An arginine juts from a loop of our target, a PF20097 family protein from Intestinimonas, beside strands rich in leucine and isoleucine. A 74-residue minibinder meets this site with its first helix, its second strand and nearby loops.

Target: MRCPCCGQEMEEGCLGTREGYGLFFVARPEELPSVFDTRKQIEAAGTVILDGPRHTRRRDSHCPAHLCRSCGKILIDCGT

Starting binder: GPIYASIEVENPENGSGSITIILIRVSKENAEKILEIIRELVRSGRRIRIIRLQSGEREISVEEFIEELERIAQ

The predicted pose of the binder on its target:
């Protein structure tokens, strides 16, 4: 999928949280961070941090998404 | 297709500038997932600007947006 702003190929992945540890975008095949991942490990994997990491007890929630790193845009199509 | 909303999240921790989340479609099945994401952003303390694009471009408050999503999730 190409970015509507700049035309570059977008990274396929998901936006969400796992065990409420924060809010991240991860590119496939990376998994959403858990409480066992340090910030250093998360950054080294190329993950975009929108919130956290921090301890929380919220449930998992995630959606398929596409990222354009150069434009800073995350596209979510959560409908059918 | 039409964009449901644009969510601008200022000053993400990973660098300068902002991240914009573009919601293309929101369904009853996915509204709770989107709600959890929005609630996490609110808890982060970051400034969030929401422009609802369905039925005309309009900036709305986070509270209004959450209420809209809750109605869809019902």
């Amino acid at each position: 999928m190409r970015c509507p702003c700049c035309g570059q190929e977008m990274e396929e992945g998901c936006l969400g949280t796992r065990e409420g540890y924060g809010l991240f975008f991860v590119a496939r095949p990376e998994e959403l961070p858990s409480v066992f991942d340090t910030r250093k490990q998360i950054e080294a994997a190329g993950t975009v941090i929108l919130d956290g990491p921090r301890h929380t007890r919220r449930r998992d929630s995630h959606c398929p998404a596409h990222l354009c790193r150069s434009c800073g845009k995350i596209l979510i199509d959560c409908g059918t | 297709g039409p964009i449901y909303a644009s969510i601008e999240v200022e000053n993400p921790e990973n660098g300068s500038g902002s991240i914009t989340i573009i919601l293309i479609r929101v369904s009853k099945e996915n509204a709770e997932k989107i709600l959890e994401i929005i609630r996490e952003l609110v808890r982060s303390g970051r400034r969030i600007r929401i422009i609802r694009l369905q039925s005309g471009e309009r900036e709305i408050s986070v509270e209004e947006f959450i209420e809209e999503l809750e109605r869809i999730a019902q």

Every structure and every effect on binding described here is computed, not measured. Each round makes swaps in the reference, the best binder so far.

## Round 1: Helix acids

Binder Glu36 and Glu40 both form salt bridges with that arginine, target Arg58. What comes of Glu36Met/Glu40Asp?

The modelled interface deteriorates, and no reliable pose emerges. Removing one charge and shortening the other side chain may loosen the hold on the arginine.

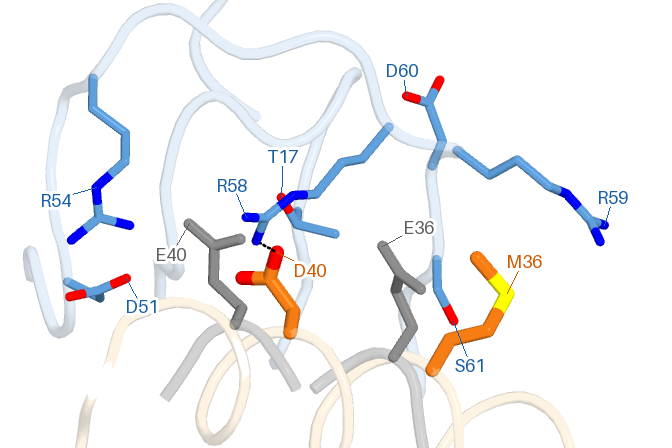
Glu36Met/Glu40Asp near target Asp51, Arg58 and Ser61, with old side chains gray, new ones orange and target residues blue. Dashes in these pictures mark polar contacts in a single prediction; the text follows the consensus of the predictions, so the two can differ.

## Round 2: Charge on the strand

Binder Ile21 rests against target Leu15 and Ile76. What does Ile21Glu do?

It improves the modelled interface and enters the reference. The pose shifts: Glu21 forms a salt bridge with target Lys73 and backbone hydrogen bonds with target Gly72 and Ile74. The charge pair probably favors a new alignment of the strands.

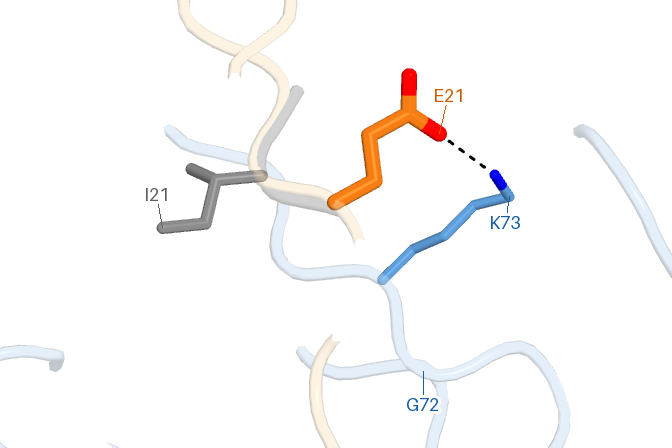
Ile21Glu by target Gly72 and Lys73, with the old binder laid onto the new pose.

## Round 3: Two basic residues

Binder Arg25 bonds to the backbone of target Ile76 and pairs with target Asp77, while the helix's Lys33 touches target Cys63. How does Arg25Pro/Lys33Ile fare?

The modelled interface deteriorates sharply. Ile33 touches target His62 and Cys63, but Pro25 merely leans on target Ile76. Proline has neither a charge nor an amide hydrogen, a likely cost, though the swaps are not separated.

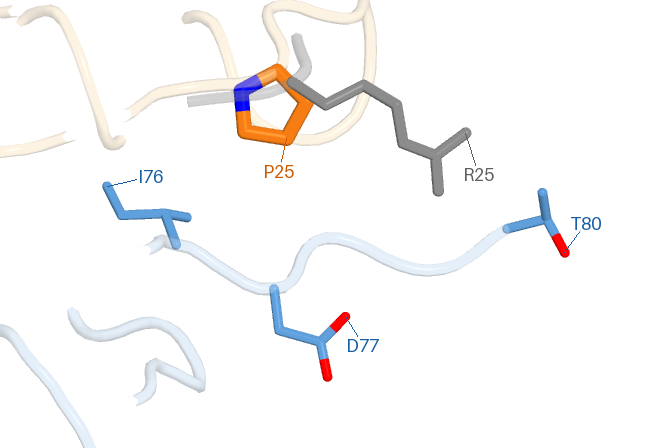
Arg25Pro beside target Ile76 and Asp77.

## Round 4: Helix position 30

Binder Asn30 only grazes target Ile76 and Asp77. What would you expect from Asn30Arg?

A large deterioration follows, and the modelled binder has no dependable placement. Arginine may be too bulky here, despite the nearby acid.

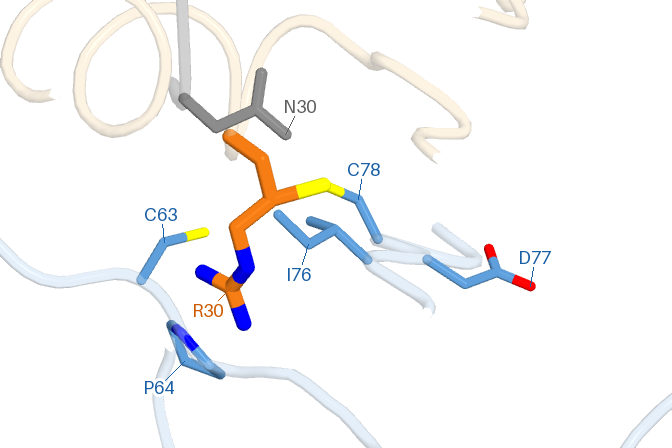
Asn30Arg near target Cys63, Ile76 and Asp77.

## Round 5: A ring at 33

Binder Lys33 lies against target Cys63. Does Lys33His matter?

The modelled interface holds about level, so the reference keeps lysine. His33 hydrogen-bonds to target Ser61 and touches target His62 and Cys63, yet these contacts bring no evident gain.

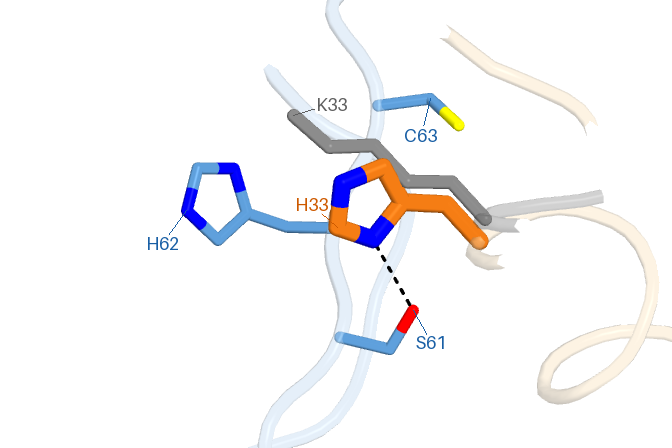
Lys33His with target Ser61, His62 and Cys63.

## Round 6: Where loop meets strand

Binder Ile19 nestles among target Val48, Leu50, Gly72 and Ile74, and Glu21 pairs with target Lys73. Where does Ile19Lys/Glu21Thr lead?

The modelled interface deteriorates severely, leaving the pose uncertain. Plausibly, putting charge in a greasy patch compounds the removal of a salt bridge.

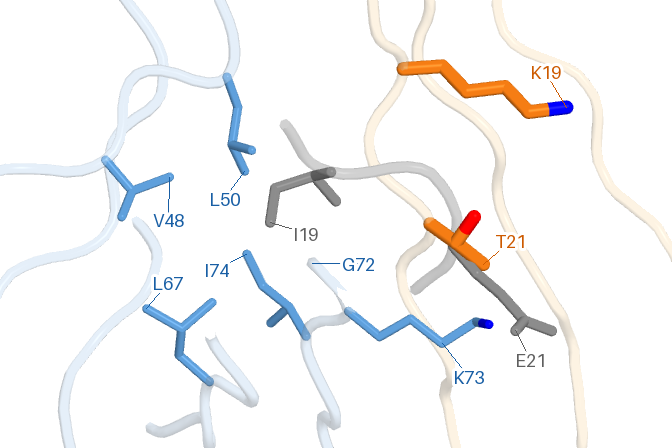
Ile19Lys/Glu21Thr among target Val48, Leu50, Lys73 and Ile74.

## Round 7: An amide at 24

On the binder's strand, Ile24 presses against target Ile76. How does the similarly sized Ile24Asn compare?

The modelled interface deteriorates greatly, with no trustworthy pose to inspect. This contact seems to need a nonpolar side chain.

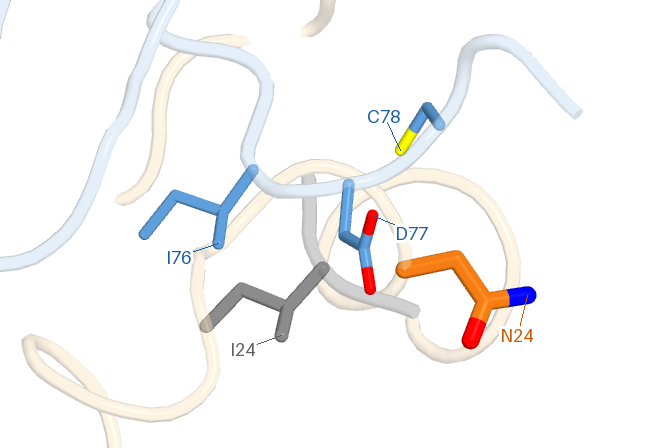
Ile24Asn, laid onto the earlier pose, near target Ile76, Asp77 and Cys78.

## Round 8: Neighbouring helix turns

Binder Glu40 pairs with target Arg58 but sits near target Asp51, and binder Arg43 lies close to target Arg54 and Arg58. What happens with Glu40Gln/Arg43Tyr?

The modelled interface improves, and both swaps join the reference. Gln40 hydrogen-bonds to the target's Thr17 and Arg59 backbone and touches its Leu23 and Arg58; Tyr43 also rests on that Arg58. Relief of like-charge repulsion at either position could explain the gain.

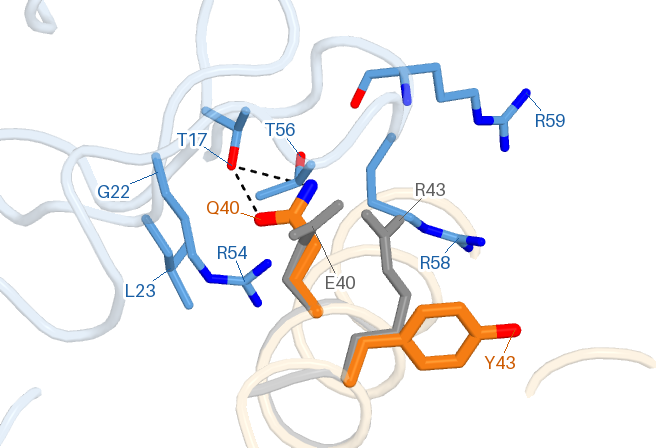
Glu40Gln/Arg43Tyr facing target Thr17, Leu23, Arg54 and Arg58.

## Round 9: Loop and helix together

Binder Gly17, in a loop, has no lasting target contact, while Tyr43 leans on target Arg58. What does Gly17Pro/Tyr43Asp bring?

It brings a large improvement in the modelled interface, and both swaps carry forward. Pro17 settles against target Val48, Arg69 and Gly72. Asp43 forms a salt bridge with target Arg58, and binder Glu13 regains one with target Arg39. Loop stiffening and charge matching may both contribute.

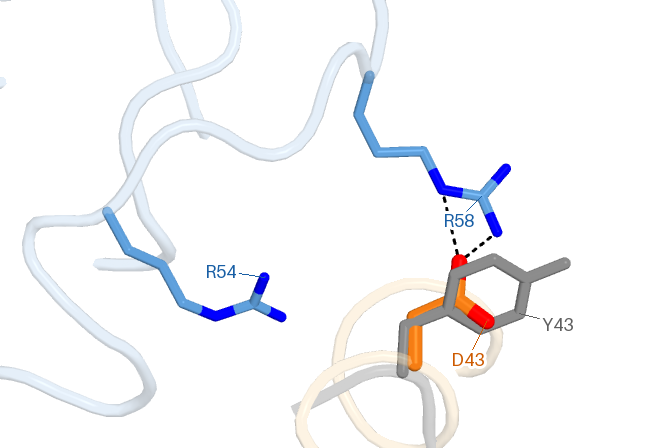
Tyr43Asp beside target Arg54 and Arg58.

## Round 10: Two isoleucines

Binder Ile19 covers the patch around target Val48, and Ile24 meets target Ile76. What follows Ile19Pro/Ile24Arg?

The modelled interface deteriorates steeply. The pose moves, and neither new residue keeps a steady contact, suggesting that the isoleucines serve as hydrophobic anchors.

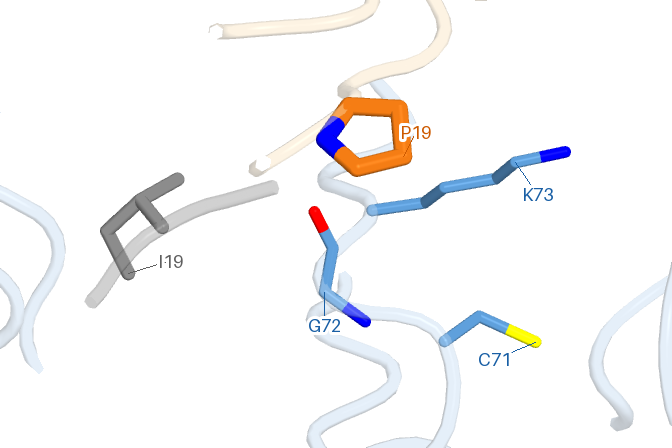
Ile19Pro near target Cys71, Gly72 and Lys73, with the old binder laid onto the new pose.

## Round 11: Positions 40 and 44

Binder Gln40 touches target Thr17, Leu23 and Arg58, and Ser44 touches target Asp51. Which way does Gln40Asn/Ser44Lys go?

The modelled interface deteriorates heavily. Lys44 gains a salt bridge with target Asp51 but approaches target Arg54, while Asn40 trades the old contacts for a hydrogen bond to target Thr56. Repulsion and lost packing may outweigh the new bonds.

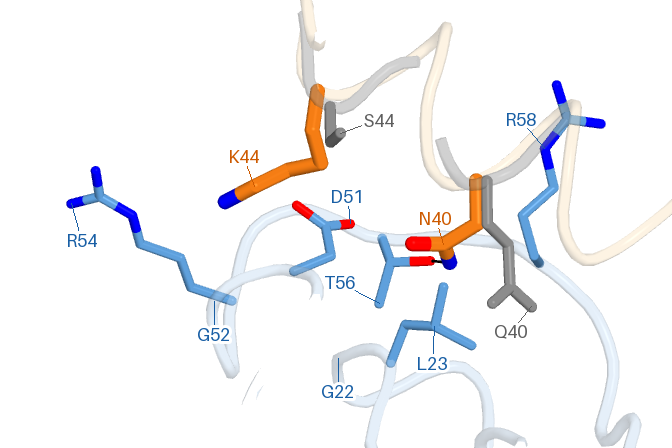
Gln40Asn/Ser44Lys near target Asp51, Arg54 and Thr56.

## Round 12: Side-chain lengths

Binder Glu21 reaches target Lys73, and Ile24 sits on target Ile76. What about Glu21Asp/Ile24Met?

Here the modelled interface deteriorates. Both contacts survive, so they do not explain the result, although the binder's loop loses contacts with target Arg69 and Gly72.

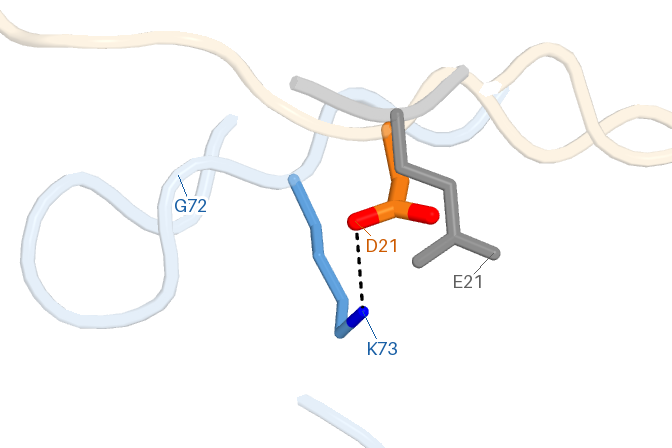
Glu21Asp beside target Gly72 and Lys73.

## Round 13: An isomer and an amide

Binder Ile19 contacts target Val48, Leu50, Gly72 and Ile74; Arg25 bonds to the backbone of target Ile76 and Asp77. How does the site take Ile19Leu/Arg25Gln?

The deterioration of the modelled interface is large. Leu19 only brushes target Gly72, and Gln25 keeps the bond to target Ile76 but loses the other. Branching at 19, or length and charge at 25, may matter.

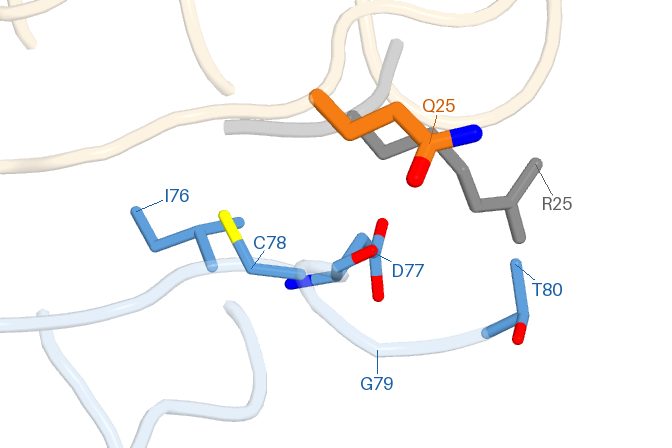
Arg25Gln alongside target Ile76, Asp77 and Cys78.

## Round 14: Moving an acid

Binder Glu21 pairs with target Lys73, and Asn30 now hydrogen-bonds to target Asp77. What results from Glu21Ile/Asn30Asp?

The modelled interface deteriorates sharply. Ile21 returns to target Ile76, and Asp30 touches target Cys78. Backbone bonds resemble those at the start, so the strand probably slips back to its earlier alignment.

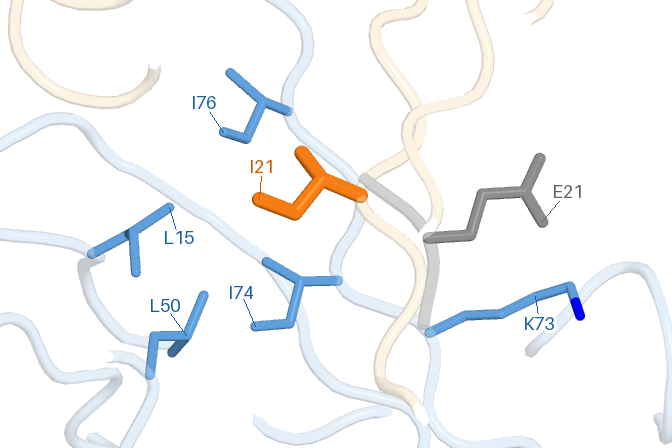
Glu21Ile among target Leu15, Lys73 and Ile76.

## Round 15: An aromatic at 23

Binder Leu23 bonds to the target's backbone and lies against its Leu75 and Cys78. What does Leu23Trp change?

The modelled interface deteriorates. Trp23 keeps the backbone bonds and reaches target Pro4, Cys5 and Lys73, but binder Ser16 and Pro17 lose contacts. Accommodating the ring may disturb that loop.

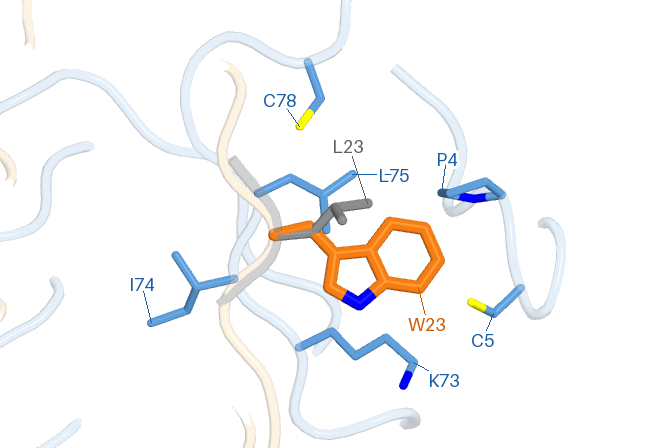
Leu23Trp near target Pro4, Cys5, Lys73 and Leu75.

## Round 16: Positions 24 and 32

Binder Ile24 touches target Ile76, while the helix's Glu32 has no regular partner on the target. How does Ile24Val/Glu32Gln turn out?

The modelled interface is essentially unchanged, and the reference stays. Val24 still meets target Ile76, and Gln32 just skims target Arg59. A smaller branched hydrophobe apparently suffices.

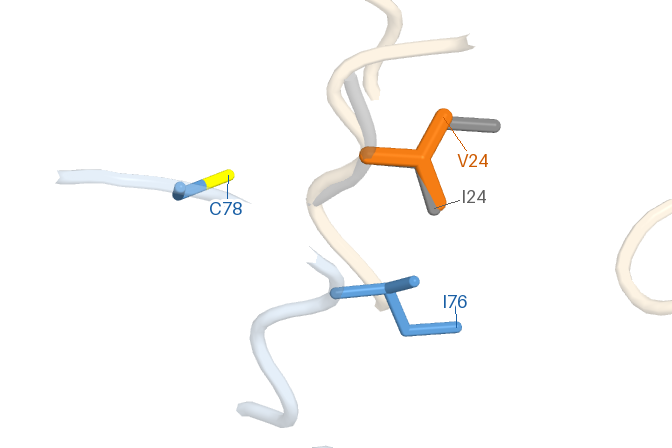
Ile24Val beside target Ile76 and Cys78.

## What this target wants

The best design comes from round 9 and carries Gly17Pro/Ile21Glu/Glu40Gln/Arg43Asp. Its modelled interface is confidently placed and greatly improved over the start.

Final binder: GPIYASIEVENPENGSPSITEILIRVSKENAEKILEIIRQLVDSGRRIRIIRLQSGEREISVEEFIEELERIAQ

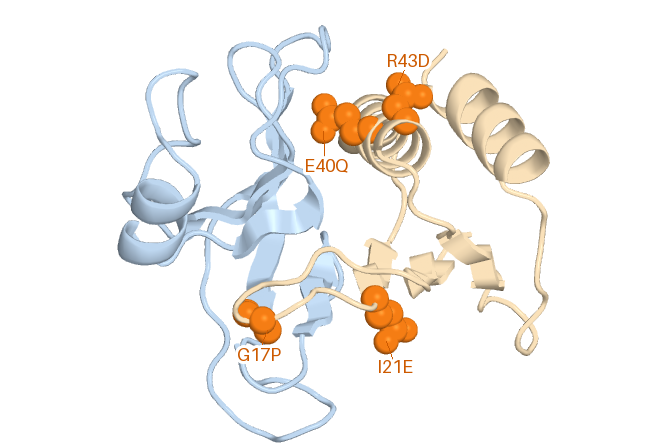
The final complex, with the target pale blue, the binder pale orange and side chains that differ from the start as orange spheres.

The predictions favor a binder strand paired with the target's backbone from Gly72 to Ile76. Along it, they favor glutamate at 21 for target Lys73, leucine at 23, isoleucine or valine at 24 for target Ile76, and arginine at 25. In the preceding loop, Pro17 and Ile19 cover the patch around target Val48.

On the helix, they favor acids at 36 and 43 for target Arg58, neutral glutamine at 40 and compact asparagine at 30, while 33 accepts lysine or histidine. Several of these preferences rest on paired swaps and remain inferences.

The predictions discourage polar residues at 24 and extra bulk at 23 or 30. Less directly, they argue against replacing Ile19, or placing proline at 25 or lysine at 44.